# Reading side-chain swaps in a nanobody against a copper-binding helix bundle

The starting design is a nanobody of 113 residues, modelled against the helices of a four-helix bundle copper-binding protein from Sphingobacterium.

Target sequence: MDKQEYQHCIAACWQCITACQHCTLASTKEHDIAIKAKCIALNIECAIICTSTAQLLAINSFYAKELIKICAEICSNCAEECFKHHEEYCQSCAKACERCAIACHAILA

Starting design: DVQLQASGGGSVQAGGSLRLSCVASQNIFRGSVMGWYRQVPGSQRERVALILGFVTDYAGSVEGRFTISRDNAKNSIYLQMNNLKPEDSAVYYCRAFRTRDYWGQGTQVTVSS

In silico complex, binder last:
């Protein structure tokens, strides 16, 4: 396993956490929050899984690879939903989630 | 019933270029991480390039020489391979992954010195 790819995935997870939490907070300030409900839920879920994944990777846990599979799927789903919203914070979040999903797949393969 | 169909392989001299194509059914293509892998006989399959939306990833050995791209209207991904080297010779497989893992049939790339 390439140590540089491992560290890249950890960094991608933290960048994704940051983007998802920003997107969540910004979405709660919209006048019609109901239109963002699914986006908010997926962002919260994505931040949770990315937090756990990054920490397991940092300690070289043998469980990390199983969690990475789940993380990649959650990040892909979050990205798909966030891209449906035209706001810059949603688009930025979607891209961060895509980078995280790609980084997860790169170390699994 | 082939769900991923790869094409574009062939023989080329070192320094040359090839472009691989992979067409997926719409239900597989949408939302999947798509990519290219390659395998030399007797070795494990190795990642070449991945794409999801606008985000790409490359193995270090091909970075700067290969470019992965996608065409959503044609449910296709492509691999543009430039400055090919004999060590790039392999069977190239396309892959689609989201909940299930789908593989194409492979296409041979042979680079002669």
């Amino acid at each position: 396993m390439d140590k540089q790819e491992y560290q890249h995935c950890i960094a991608a997870c933290w960048q994704c956490i940051t983007a998802c939490q920003h997107c969540t907070l910004a979405s709660t300030k919209e006048h019609d929050i109901a239109i963002k409900a699914k986006c908010i839920a997926l962002n919260i879920e994505c931040a949770i899984i990315c937090t756990s994944t990054a920490q397991l990777l940092a300690i070289n846990s043998f469980y990390a690879k199983e969690l990475i599979k789940i993380c990649a799927e959650i990040c892909s789903n979050c990205a798909e939903e966030c891209f449906k919203h035209h706001e810059e914070y949603c688009q930025s979040c979607a891209k961060a989630c895509e980078r995280c999903a790609i980084a997860c797949h790169a170390i699994l393969a | 019933d082939v769900q991923l169909q790869a094409s574009g392989g062939g023989s080329v001299q070192a320094g040359g270029s090839l472009r691989l194509s992979c067409v997926a059914s719409q239900n597989i293509f949408r939302g999947s991480v798509m990519g290219w892998y390659r395998q030399v006989p007797g070795s494990q399959r190795e990642r070449v390039a991945l794409i999801l939306g606008f985000v790409t990833d490359y193995a270090g050995s091909v970075e700067g020489r290969f470019t992965i791209s996608r065409d959503n209207a044609k449910n296709s991904i492509y691999l543009q391979m430039n400055n090919l080297k004999p060590e790039d010779s392999a069977v190239y497989y396309c892959r689609a992954f989201r909940t299930r893992d789908y593989w194409g049939q492979g296409t041979q790339v042979t680079v002669s010195s």

Residues are numbered sequentially along each chain, not by an antibody scheme. All structures and binding outcomes here are computer predictions, not measurements.

The binder's CDR2 lies across the target's E98, R99 and I102, using L52, V55, D57 and the backbone of F54. Binder residues V33, L50 and F97 gather around target H105. On the flanks, framework R47 forms a salt bridge with target E5 and touches A106, while R98 in CDR3 pairs with target E80 and hydrogen-bonds to N77. Each trial changes the binder and is compared with the working design, the best so far.

## Trial 1: V33I

V33I comes out ahead in the prediction. In CDR1, valine rests against target H105; isoleucine keeps that contact and also reaches A101. Binder Y37 gains a hydrogen bond to H105 as well. The extra methyl group probably fills space beside the small alanine. I33 joins the working design.

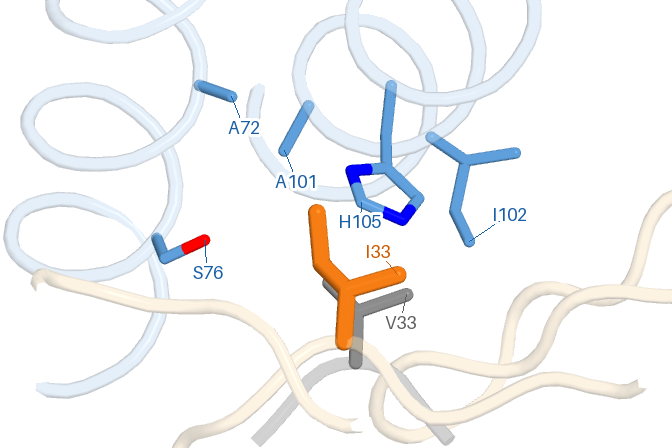
V33I beside target A101, I102 and H105, with the old side chain gray, the new one orange and target residues blue. The close-ups each come from a single predicted structure, whose polar contacts are dashed; the text counts only contacts that most of the models share.

## Trial 2: F54V

F54V is predicted to be harmless, with no real gain. In CDR2, phenylalanine leans on target F83 and bonds to E98 through its backbone, whereas valine only grazes E98. Those contacts seem dispensable in this setting. The working design keeps F54.

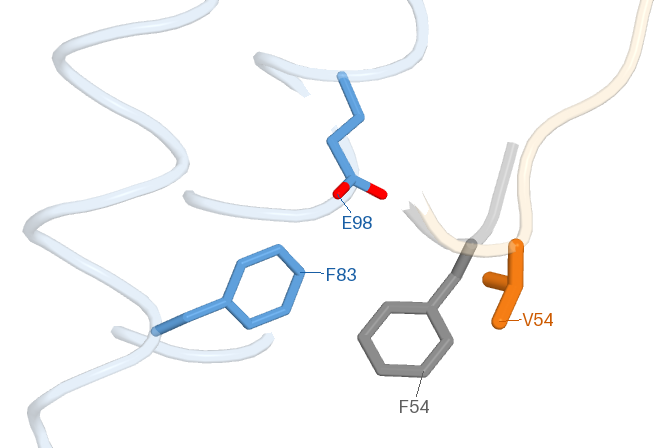
F54V with target F83 and E98.

## Trial 3: L52M

L52M falls far behind in the prediction. Leucine sits against target E98 and I102, but with methionine the complex has no reliable modelled arrangement. That leaves no contacts to explain why so conservative a swap costs so much here. L52 stays.

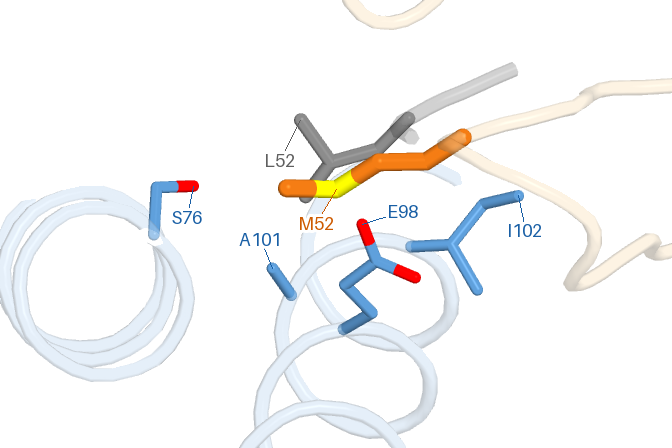
L52M near target E98, A101 and I102.

## Trial 4: L52G+G53K+T99S

L52G+G53K+T99S comes out far ahead in the prediction. Glycine gives up most of leucine's contact with target E98 and I102. Next door, where G53 only brushed E98, lysine lies against target F83 and bonds to E98 through its backbone. In CDR3, serine loses threonine's hydrogen bond to target E73.

Elsewhere, binder I33 reaches target I102, F54 reaches K95, and the V55 backbone bonds to E98, while the bonds from binder Y37 to H105 and binder R98 to N77 disappear. CDR2 may now settle better around the glutamate, but no single swap can claim the credit. All three enter the working design.

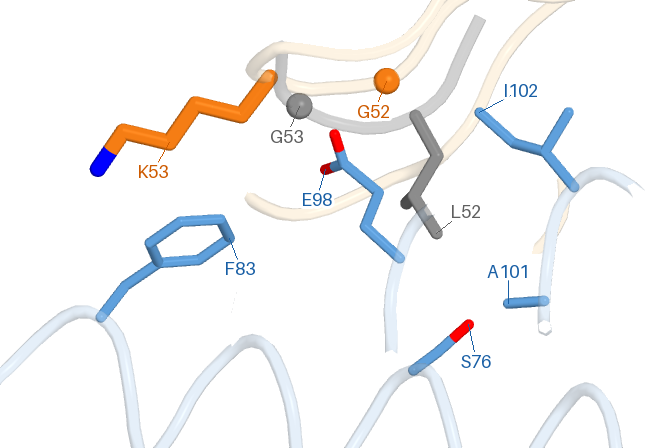
L52G+G53K with target F83, E98 and I102.

## Trial 5: F54Q

F54Q is predicted to be harmful. Glutamine retains phenylalanine's contacts with target F83 and K95 and the backbone bond to E98, although binder I33 loses H105. A nonpolar side chain may suit these neighbours better than a flexible amide. F54 is retained.

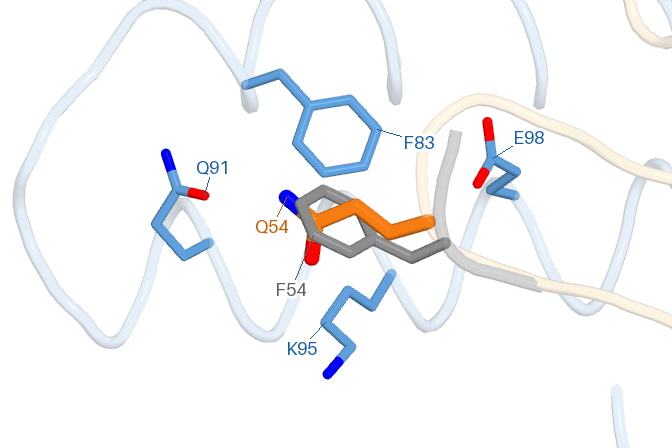
F54Q among target F83, K95 and E98.

## Trial 6: I33V+F97W

The prediction puts I33V+F97W behind. Valine keeps target I102 and H105 but gives up A101. Tryptophan, like phenylalanine, meets H105, and adds a hydrogen bond to target E73, as does binder S99. The shorter residue at 33 is a plausible cause, given the first trial, though tryptophan may contribute. Neither swap is kept.

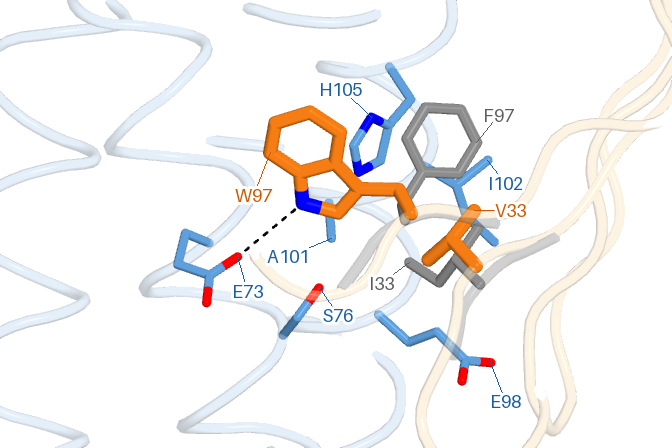
I33V+F97W with target E73, A101, I102 and H105.

## Trial 7: G52D+F54H

G52D+F54H comes out about level in the prediction. Aspartate fills in against target E98 and I102, but puts negative charge beside the glutamate. Histidine keeps F83, lets go of K95 and adds a hydrogen bond to E98. The binder shifts, with R47 trading target A106 for H8, I33 losing A101 and L50 losing H105. Gains and losses may cancel, and the working design is unchanged.

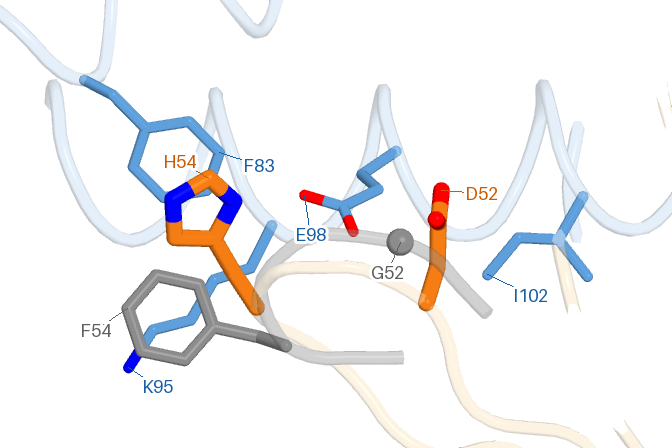
G52D+F54H with target F83, K95, E98 and I102.

## Trial 8: G52N+F97L

G52N+F97L is predicted to be harmful. Asparagine makes fuller contact than glycine with target E98 and I102 and bonds to the E98 backbone, while leucine takes over phenylalanine's contact with H105. Binder R98 gains target E73, S76 and N77, but L50 loses I102 and V55 loses its backbone bond to E98. Those central losses may outweigh the gains at the edge. Both swaps are dropped.

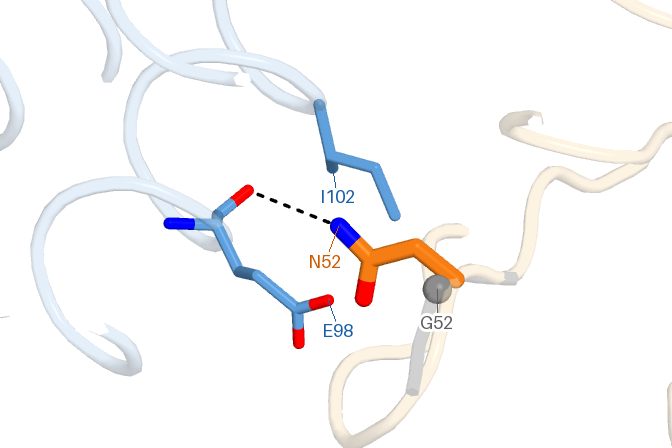
G52N beside target E98 and I102.

## Trial 9: I51F+V55W+F97Y

I51F+V55W+F97Y comes out behind in the prediction. Position 51 only skims target I102 with either residue. Tryptophan at 55 keeps E98 and R99 and bonds to the target's K95 backbone, but loses valine's contact with I102. Tyrosine keeps H105 and bonds to target E73. The added hydrogen bonds may not repay the lost nonpolar contact. None of these swaps is adopted.

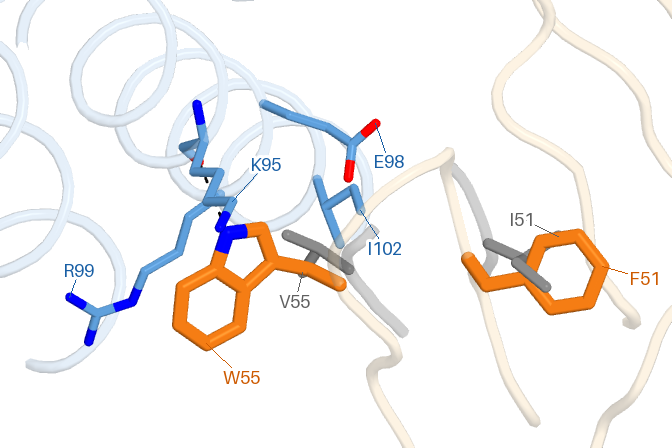
I51F+V55W near target K95, E98, R99 and I102.

## Trial 10: L50H+R95I

Predicted binding weakens with L50H+R95I. Leucine spans target I102, H105 and A106, whereas histidine misses H105. Binder R95 only grazed target A109, and isoleucine finds no lasting partner. A polar ring may fit this largely nonpolar patch less well, though the second swap could also matter. The working design stands.

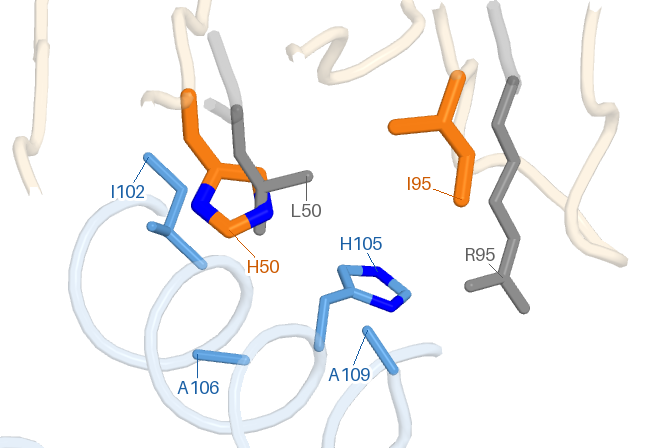
L50H+R95I with target I102, H105, A106 and A109.

## Trial 11: G52Y+V55I+F97N

G52Y+V55I+F97N is predicted to be very harmful, and no dependable binding geometry emerges. Tyrosine and isoleucine add bulk where the binder meets target E98 and I102, and asparagine removes the ring beside H105. Crowding or lost packing could be responsible, but there are no new contacts to tell. All three are discarded.

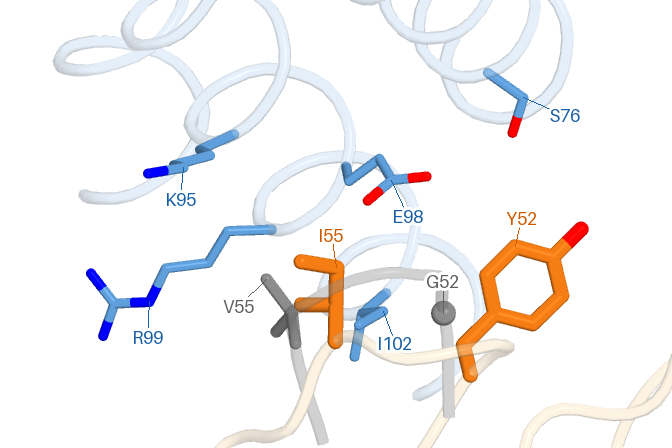
G52Y+V55I near target E98, R99 and I102.

## Trial 12: V55A+F97Y

V55A+F97Y leaves the prediction essentially unchanged. Alanine keeps the backbone bond to target E98 and the contact with R99, but loses valine's packing against E98 and I102. Tyrosine still meets H105, and binder S99 bonds to target E73. The backbone at 55 may matter more than a branched side chain. The pair is not carried forward.

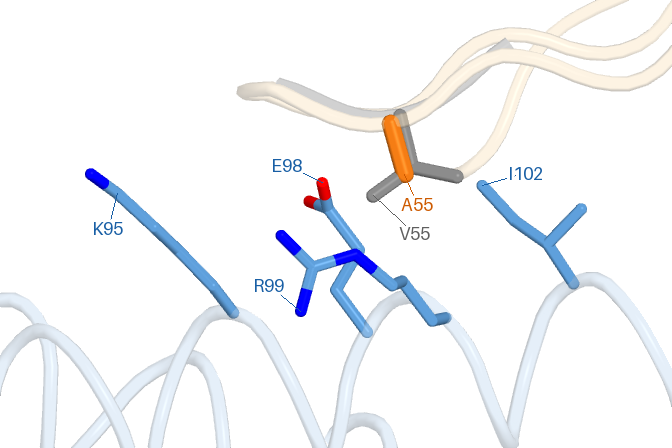
V55A with target E98, R99 and I102.

## Trial 13: D57S+S99N

D57S+S99N lands behind in the prediction. Aspartate in CDR2 rests against target I102, which the shorter serine scarcely reaches. Asparagine at binder position 99 remains peripheral, brushing target N77 as well as E73. Thinner cover over I102 is a possible explanation. D57 and S99 stay.

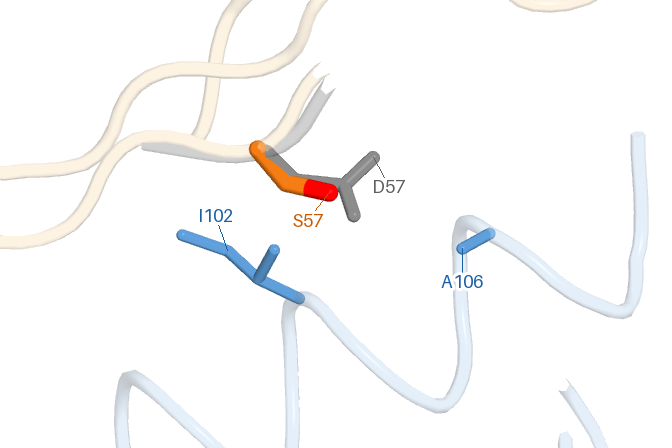
D57S near target I102 and A106.

## Trial 14: I33T+F54Y

I33T+F54Y comes out far behind in the prediction. Threonine keeps target I102 but loses A101 and H105, while tyrosine keeps F83 and trades K95 for closer contact with E98. The binder shifts: D57 bonds to target H8, but R47 leaves A106, L50 leaves H105 and K53 leaves F83. Weaker nonpolar packing around H105 may contribute. Neither swap is retained.

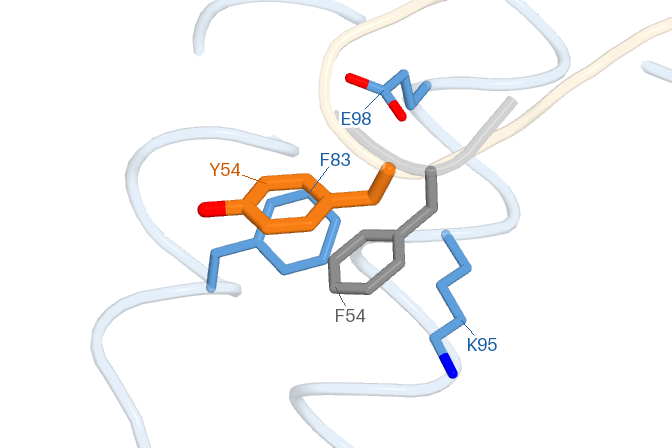
F54Y with target F83, K95 and E98.

## Trial 15: G52N+F54Y+S99N

The predicted harm from G52N+F54Y+S99N is large. Asparagine at 52 again bonds to the backbone of target E98, tyrosine preserves phenylalanine's contacts, and position 99 still only skims target E73. Binder R95 gains a bond to H105, but I33 and L50 both lose I102, and V55 loses its backbone bond to E98. The echo of trial 8 suggests that N52 unsettles its neighbours, though it is never tested alone. The working design is unchanged.

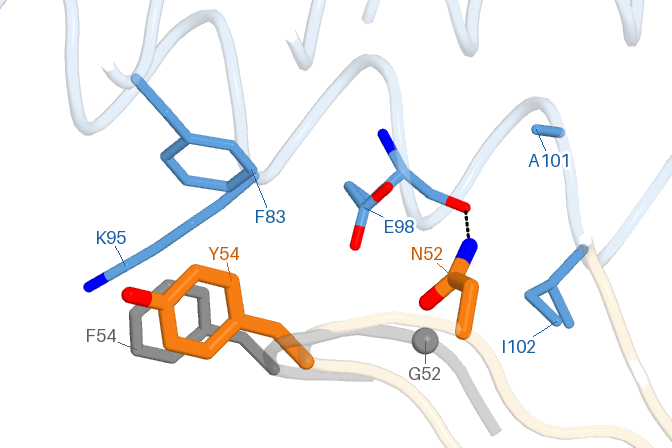
G52N+F54Y with target F83, K95, E98 and I102.

## Trial 16: G52M+V55A

G52M+V55A is predicted to be helpful. Where glycine made only glancing contact, methionine lies across target E98, A101 and I102. Alanine keeps all of valine's contacts, including the backbone bond. Binder I33 cedes A101 and I102 and L50 loses A106, while binder R98 gains a salt bridge to target E73 and contacts with S76 and N77.

Methionine fared very badly in trial 3, so its value seems to depend on its surroundings, which now include K53 and the smaller A55. Both swaps enter the working design.

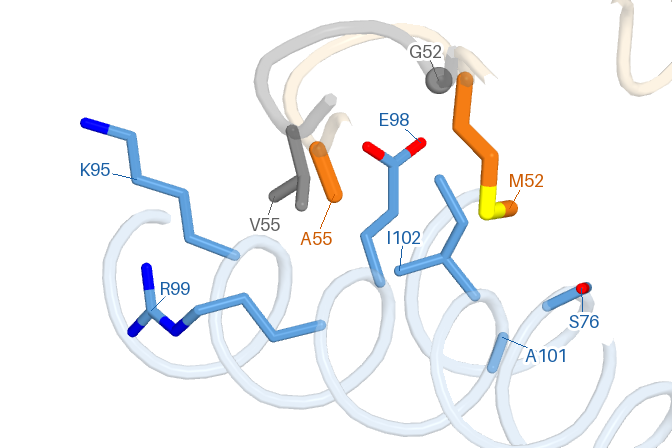
G52M+V55A with target E98, R99, A101 and I102.

## The resulting design

The best design overall carries V33I+L52M+G53K+V55A+T99S relative to the start. It comes out far ahead of the starting design in the prediction, with a confidently modelled interface.

Final sequence: DVQLQASGGGSVQAGGSLRLSCVASQNIFRGSIMGWYRQVPGSQRERVALIMKFATDYAGSVEGRFTISRDNAKNSIYLQMNNLKPEDSAVYYCRAFRSRDYWGQGTQVTVSS

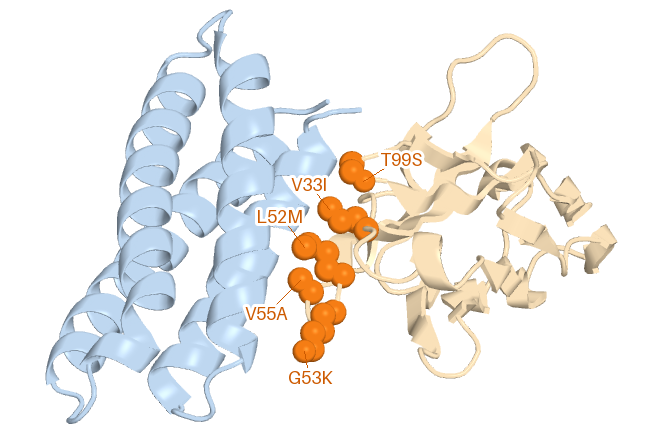
The final complex, with the target pale blue, the binder pale orange and the side chains that differ from the start as orange spheres.

## What this target wants from a binder

The predictions favor a CDR2 whose backbone at 53 to 55 hydrogen-bonds to target E98, with K53 against target F83 and F54 against target K95 and R99. They favor a flexible, nonpolar methionine at 52 over target A101 and I102, but only as seen alongside K53 and a small residue at 55. D57 completes the cover over I102.

Around target H105, the favored binder residues are hydrophobic: isoleucine at 33, leucine at 50 and an aromatic ring at 97. At the edges, the favored design keeps binder R47 paired with target E5, and binder R98 with target E73 and E80, although neither arginine is varied.

The predictions argue against glutamine at 54. Less directly, since these swaps come in combinations, they disfavor smaller or polar residues at 33, histidine at 50, asparagine or tyrosine at 52, tyrosine at 54, added bulk at 55 and serine at 57. Extra hydrogen bonds bring no dependable predicted gain when packing around target I102 and H105 is given up.